Our target is a MarR family transcriptional regulator from Nitrobacteraceae, a member of a family of DNA-binding proteins that control gene expression.

The target sequence is: MSDRRDATAQHTGAVAGTAADAGAAPESHHEFEISHQIIWDFVSISNNLEDMRRCWAKMFGISGSQWLILMAISDLDQGEGVSVSDVSQKVHAVSTFVTTQTKILERLGLLNRVSSTTDARVVLMSLSDRARQRIDELRPRWNALHSFIFRDFDRDELHDVKDKLEALKRRTKVAIQRVTDDS

We start from this helical minibinder of 73 residues: SEKDEEDGRFFREVYRKKPREELEKMLEEDKKMFLDQAELMKREGLGAFSNFDLIAFMELYIMVKALEEVLNE

The site takes in two stretches of the target, Glu50 to Leu68 and Val91 to Arg107, each mostly helical with a short loop. Every structure and binding effect we discuss is computed, and none is measured. At each step we mutate the binder and compare it with the parent sequence, meaning the best design so far.

## Step 1: D7N and L60N

We begin with D7N and L60N together. Between parent and variant, the parent is predicted to be the better binder. In the binder's first helix, Asp7 forms a salt bridge with target Arg54, which neutral asparagine only grazes. In its third helix, Leu60 has little target contact, while Asn60 hydrogen-bonds to target Gln101. The new bond is not enough to carry the pair, and we cannot say which mutation costs more.

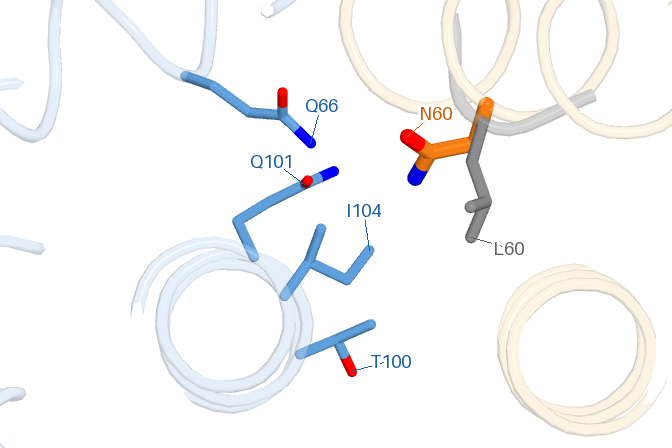
L60N near target Thr100, Gln101 and Ile104, with the old side chain gray, the new one orange and target residues blue. Only one of the repeated predictions is pictured each time, with dashes for its possible hydrogen bonds; the text follows the consensus of the predictions, so the two can differ.

## Step 2: M63Q

With M63Q installed, we expect an equivalent binder. Met63, in the binder's third helix, rests against target Ser63, whereas glutamine only brushes that serine and target Gln66. The methionine's contact seems to contribute little.

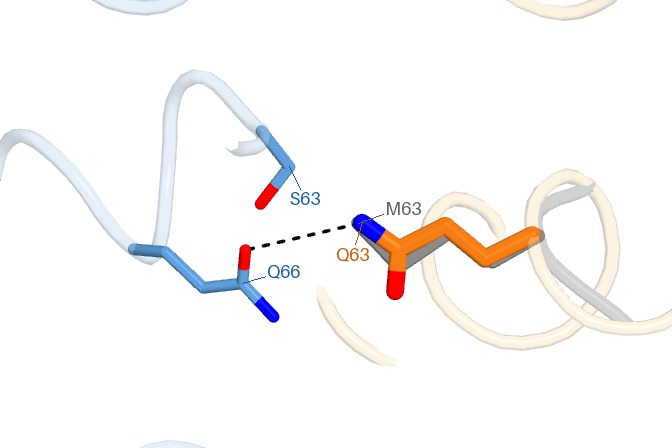
M63Q beside target Ser63 and Gln66.

## Step 3: D7E

Once D7E is introduced, predicted binding is neither tighter nor weaker. Glutamate keeps the negative charge on a longer arm, but loses the salt bridge to target Arg54. That particular bridge appears dispensable, at least while the charge remains.

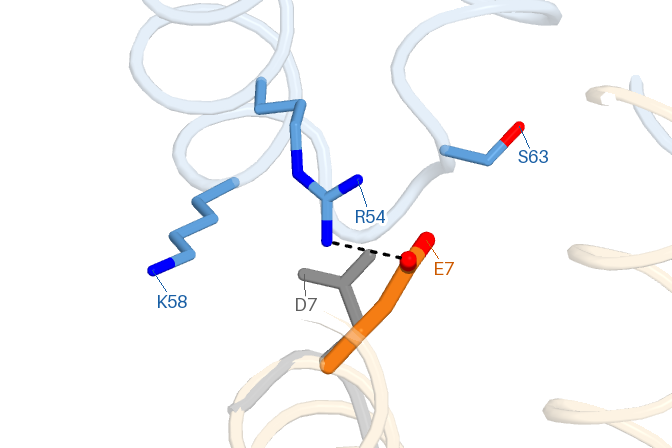
D7E with target Arg54, Lys58 and Ser63.

## Step 4: F52L

When we model F52L, the complex is destabilized. Phe52, in the binder's third helix, lies against target Ser65, Leu68, Ile69, Val91 and Ala93. Leucine no longer reaches Ile69 or Ala93. We can infer that it gives up packing here without offering another kind of interaction in return.

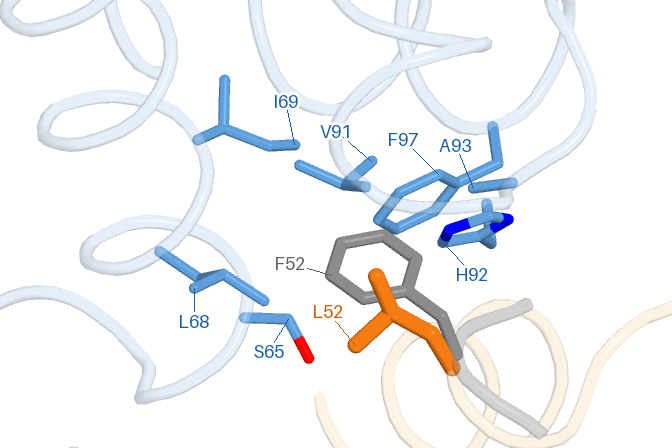
F52L among target Ser65, Leu68, Ile69, Val91 and Ala93.

## Step 5: K3N

Comparing K3N with the parent sequence, the prediction favors neither. Lys3, near the start of the binder's first helix, makes a salt bridge with target Asp51. Asparagine loses that bridge, keeps the packing and backbone hydrogen bond with target Arg54, and adds a further hydrogen bond to it. One polar interaction may simply replace another.

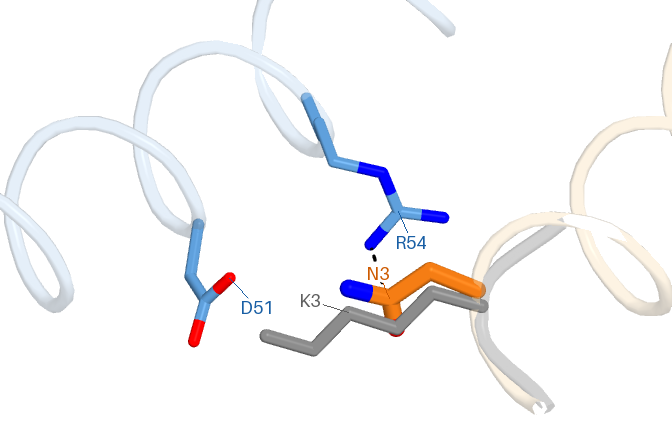
K3N next to target Asp51 and Arg54.

## Step 6: E29D and I55V

With E29D and I55V in place, the binder is predicted to be on a par with its parent. Both shorten a side chain. In the binder's second helix, Asp29 falls short of the salt bridge that Glu29 makes with target Arg107. In the third, isoleucine and valine alike only skim the target near Ser65. The binder's Asp30 still pairs with Arg107, which may cushion the loss.

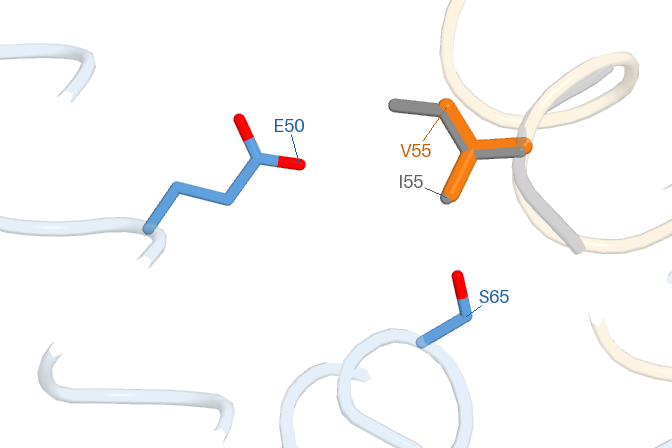
I55V near target Glu50 and Ser65.

## Step 7: F11L and L60F

Once F11L and L60F are introduced, predicted binding becomes far weaker. Phe11, in the binder's first helix, covers target Ile62 and Ser63, but leucine makes no lasting contact. The bulkier Phe60 gains packing against target Thr100 and Ile104, while the binder's Gln37 loses its hold on Thr100. The cause could be the lost ring at 11, crowding at 60, or both.

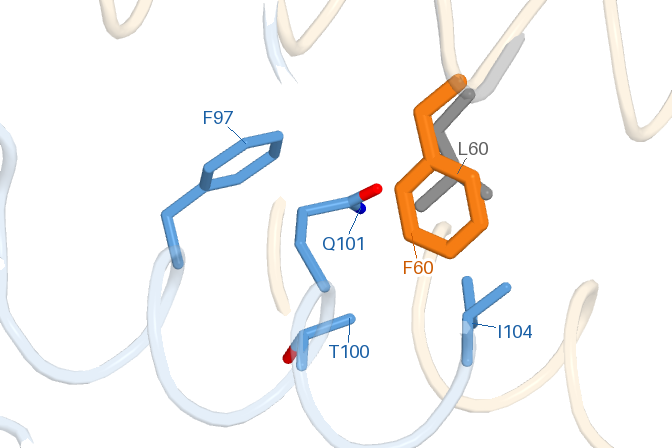
L60F with target Phe97, Thr100, Gln101 and Ile104.

## Step 8: Q37F and E59M

When Q37F and E59M are modeled together, the complex is greatly destabilized. In the parent's second helix, Gln37 lies against target Phe97 and hydrogen-bonds to Thr100. In its third, Glu59 hydrogen-bonds to target Ser63 and Ser65, including the Ser65 backbone. A methionine cannot replace that carboxylate, and a phenylalanine may be hard to fit. But the variant cannot be placed reliably on the target, so its contacts are unknown and both explanations remain guesses.

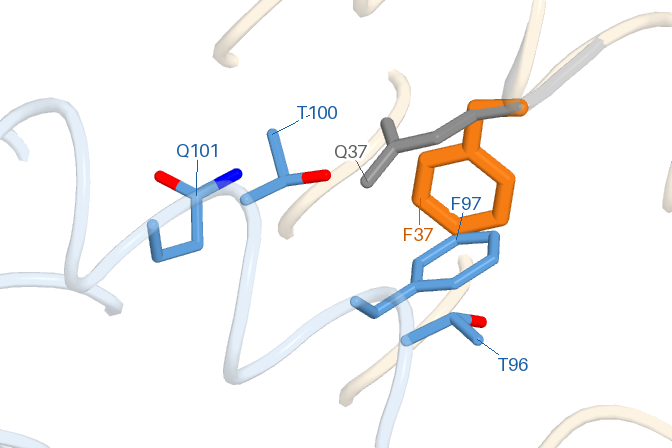
Q37F, laid onto the parent's pose, near target Thr96, Phe97, Thr100 and Gln101.

## Step 9: F11H

Now we take F11H alone. The parent is the better predicted binder, by a wide margin. Histidine is also a ring, but smaller and more polar, and it only grazes target Ile62, where phenylalanine covers both Ile62 and Ser63. This loop seems to need a large hydrophobic face against it, which also fits leucine's loss of contact in step 7.

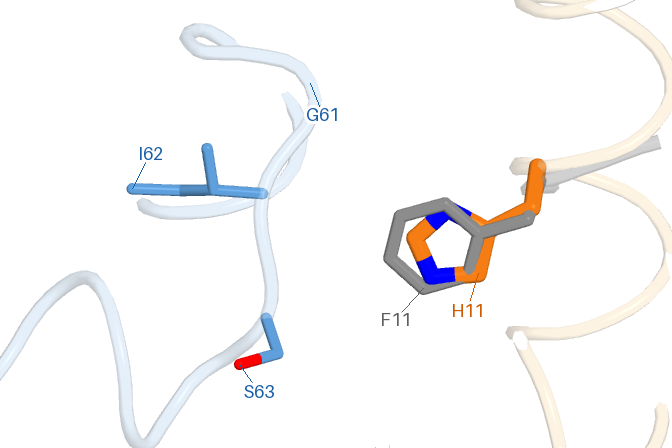
F11H against target Gly61, Ile62 and Ser63.

## Step 10: A56T

With A56T installed, we expect a binder about as good as the parent. Ala56, in the binder's third helix, sits just within reach of target Ser65 and Gln101. Threonine settles against Ser65, so there is room for a little more bulk, but no apparent reward for it.

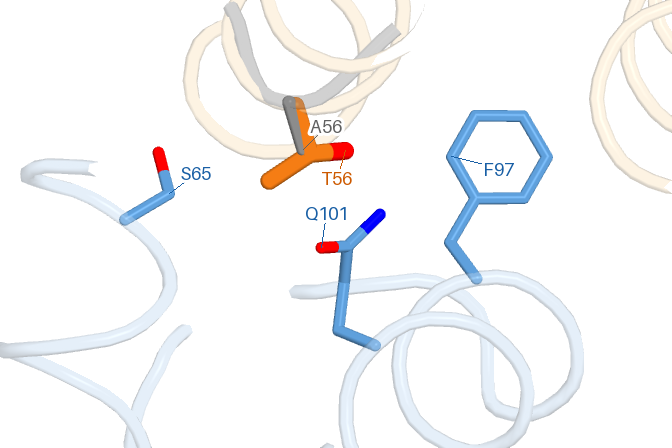
A56T with target Ser65, Phe97 and Gln101.

## Step 11: F52Q and L67M

Once F52Q and L67M are introduced, the binder is predicted to bind more tightly, and this becomes our parent sequence. Gln52 gives up much of the ring's packing, but stays against target Leu68 and hydrogen-bonds to Ser65. Position 67, further along the binder's third helix, has no consistent target contact as either residue.

Recall that leucine at 52 also gave up packing. Glutamine's amide offers a hydrogen bond in exchange, a plausible reason for the difference. Still, the two mutations arrive together, and Met67 could act through the binder's own fold.

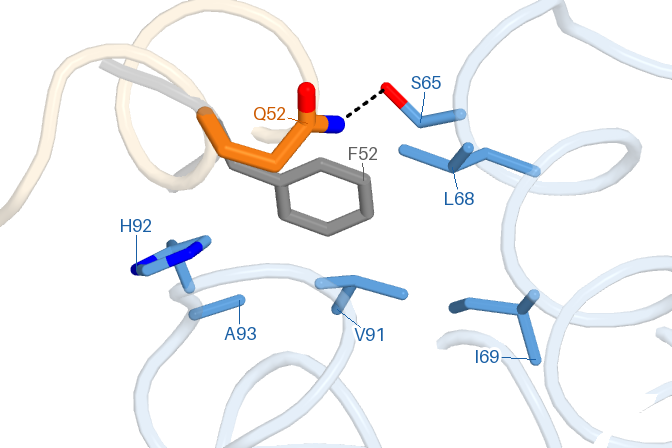
F52Q among target Ser65, Leu68, Ile69, Val91 and Ala93.

## Step 12: Q52G and D53E

When we model Q52G with D53E, the complex is strongly destabilized. Glycine loses the hydrogen bond to target Ser65 and the contact with Leu68, and it tends to loosen helices. Next door, the binder's Glu53 keeps what Asp53 had, nestling against target Ala93, Val94 and Phe97 and bonding to the Val94 backbone. Suspicion falls on the glycine, though the longer glutamate could also shift the fit, and some contacts of the binder's Phe11 and Gln37 are lost too.

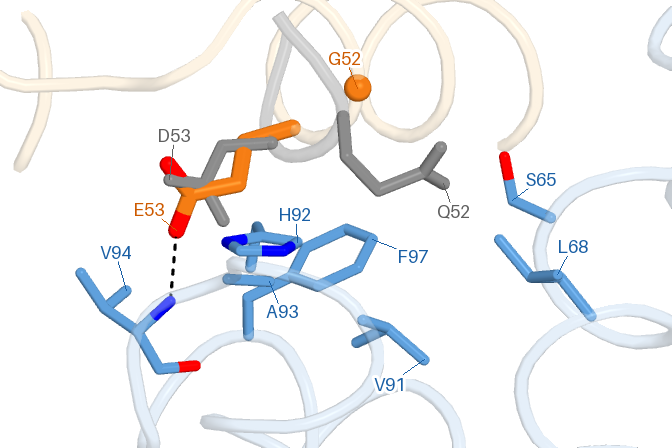
Q52G and D53E with target Ser65, Leu68, Ala93, Val94 and Phe97.

## Step 13: M63Q

We try M63Q on the new parent, and neither comes out ahead in predicted binding. The binder's Met63 now has only a glancing contact with the target, while glutamine hydrogen-bonds to target Gln66. An extra hydrogen bond need not help, perhaps because its partners must give up bonds to water.

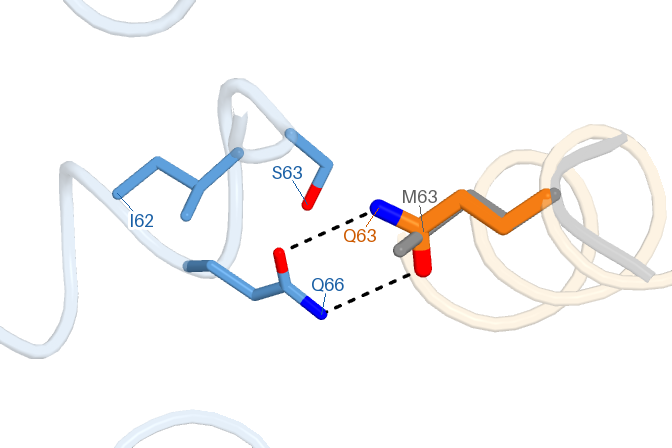
M63Q near target Ile62, Ser63 and Gln66.

## Step 14: Q37L

With Q37L installed, we have a superior binder by prediction, and we carry it forward as the parent sequence. The binder's Gln37 touches target Phe97 and hydrogen-bonds to Thr100 and the Thr96 backbone. Leucine gives up those bonds and lies against all of these residues, while the binder's Ala56 also comes to rest on Phe97. An aromatic ring flanked by threonine methyl groups seems to prefer a nonpolar partner. Size may matter as well, although phenylalanine was tried here only alongside E59M.

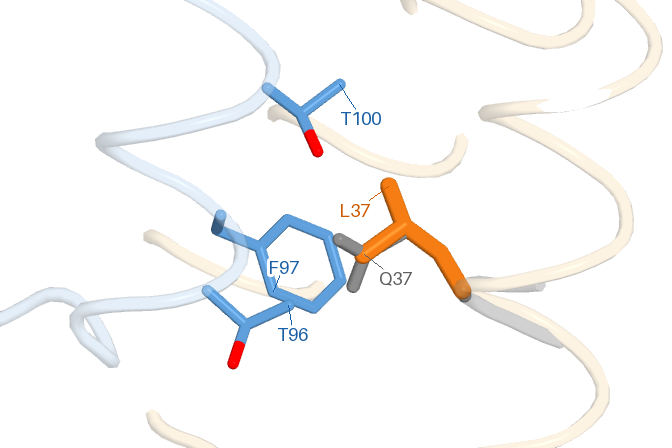
Q37L against target Thr96, Phe97 and Thr100.

## Step 15: F57V

Once F57V is introduced, the binder is expected to bind more weakly. At this position in the binder's third helix, both residues touch target Phe97. With valine, however, the binder's Leu37 loses target Thr96 and its Ala56 loses Phe97. A short, branched side chain may give the surrounding cluster too little support.

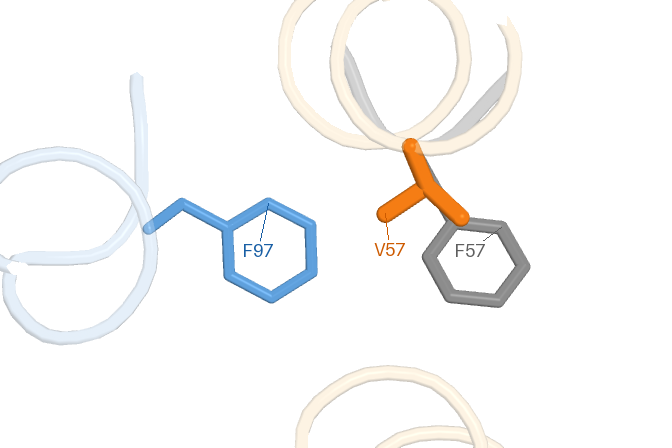
F57V beside target Phe97.

## Step 16: L40N

When L40N is modeled, the stability of the complex is essentially unchanged. Leu40, in the binder's second helix, leans on target Thr96, and asparagine mostly lets go. Meanwhile the binder's Leu60 gains contact with target Gln101. The contact at 40 looks either minor or easily compensated.

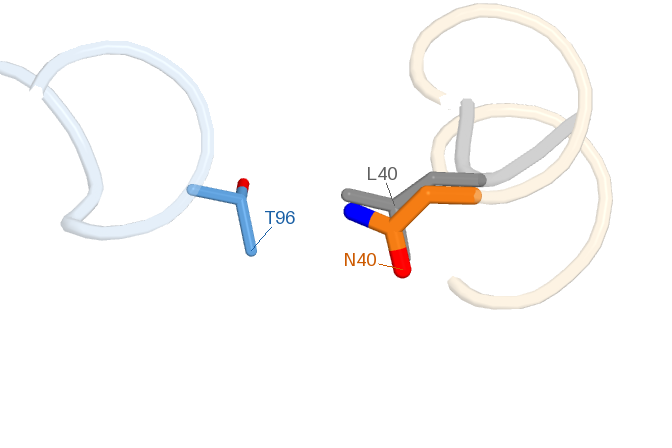
L40N beside target Thr96.

## Step 17: F57M

Set F57M against the parent sequence, and the prediction is about a tie. Methionine keeps the contact with target Phe97, and this time the binder's Leu37 and Ala56 keep theirs. Taken with valine, this suggests that position 57 needs hydrophobic reach, and that an aromatic ring is optional.

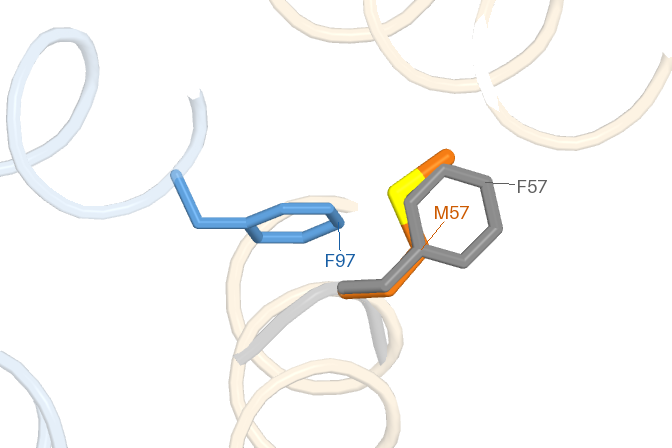
F57M beside target Phe97.

## Step 18: K3D and I55R

With K3D and I55R installed, we expect an equivalent binder. Reversing the charge at binder position 3 trades the salt bridge with target Asp51 for one with Arg54, and leaves like charges close together at Asp51. The binder's Arg55 reaches target Glu50, which isoleucine only skims, and forms a salt bridge. The gains and losses may cancel, or these charges may simply count for little.

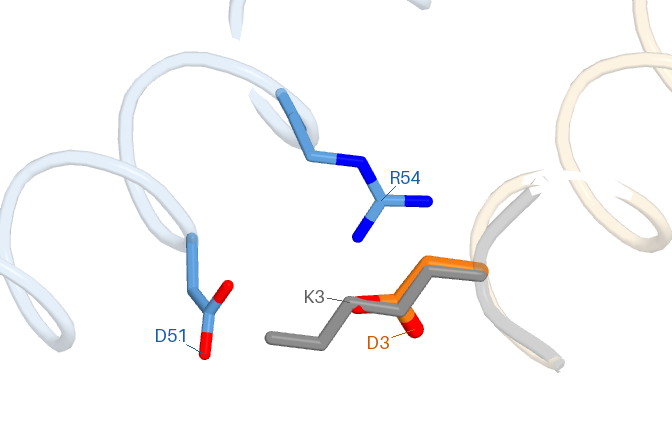
K3D next to target Asp51 and Arg54.

## What this target wants

The best design is the parent sequence from step 14, which carries F52Q, L67M and Q37L. It is predicted to bind better than the starting design, with a confidently modeled interface.

Its sequence is: SEKDEEDGRFFREVYRKKPREELEKMLEEDKKMFLDLAELMKREGLGAFSNQDLIAFMELYIMVKAMEEVLNE

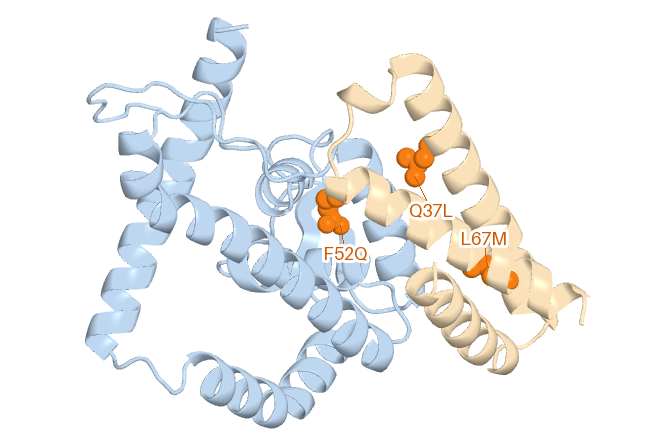
The final complex, with the target pale blue, the binder pale orange and the side chains that differ from the start as orange spheres.

The predictions favor a hydrophobic cluster around target Phe97, with leucine at binder position 37 and a large nonpolar side chain, phenylalanine or methionine, at 57. The binder's Met41, Phe49 and Ala56 join that cluster. They also favor phenylalanine at binder position 11, against the target's Ile62 and Ser63.

Around target Ser65, the preferred design is polar. It has the binder's Gln52, tested together with Met67, and keeps Glu59 bonded to target Ser63 and Ser65. The binder's Asp53 holds the backbone of target Val94. These are sensible to retain, although neither acid was changed alone.

There is more freedom at binder positions 3, 7, 29, 40, 55, 56 and 63, where some substitutions leave predicted binding about the same, even as salt bridges and hydrogen bonds come and go. The predictions argue against a smaller or more polar residue at 11, a short one at 57, and removing the ring at 52 without a polar interaction to replace it. Be wary, too, of asparagine or phenylalanine at 60, glycine at 52, phenylalanine at 37 and methionine at 59, though each of those fared poorly only as part of a pair.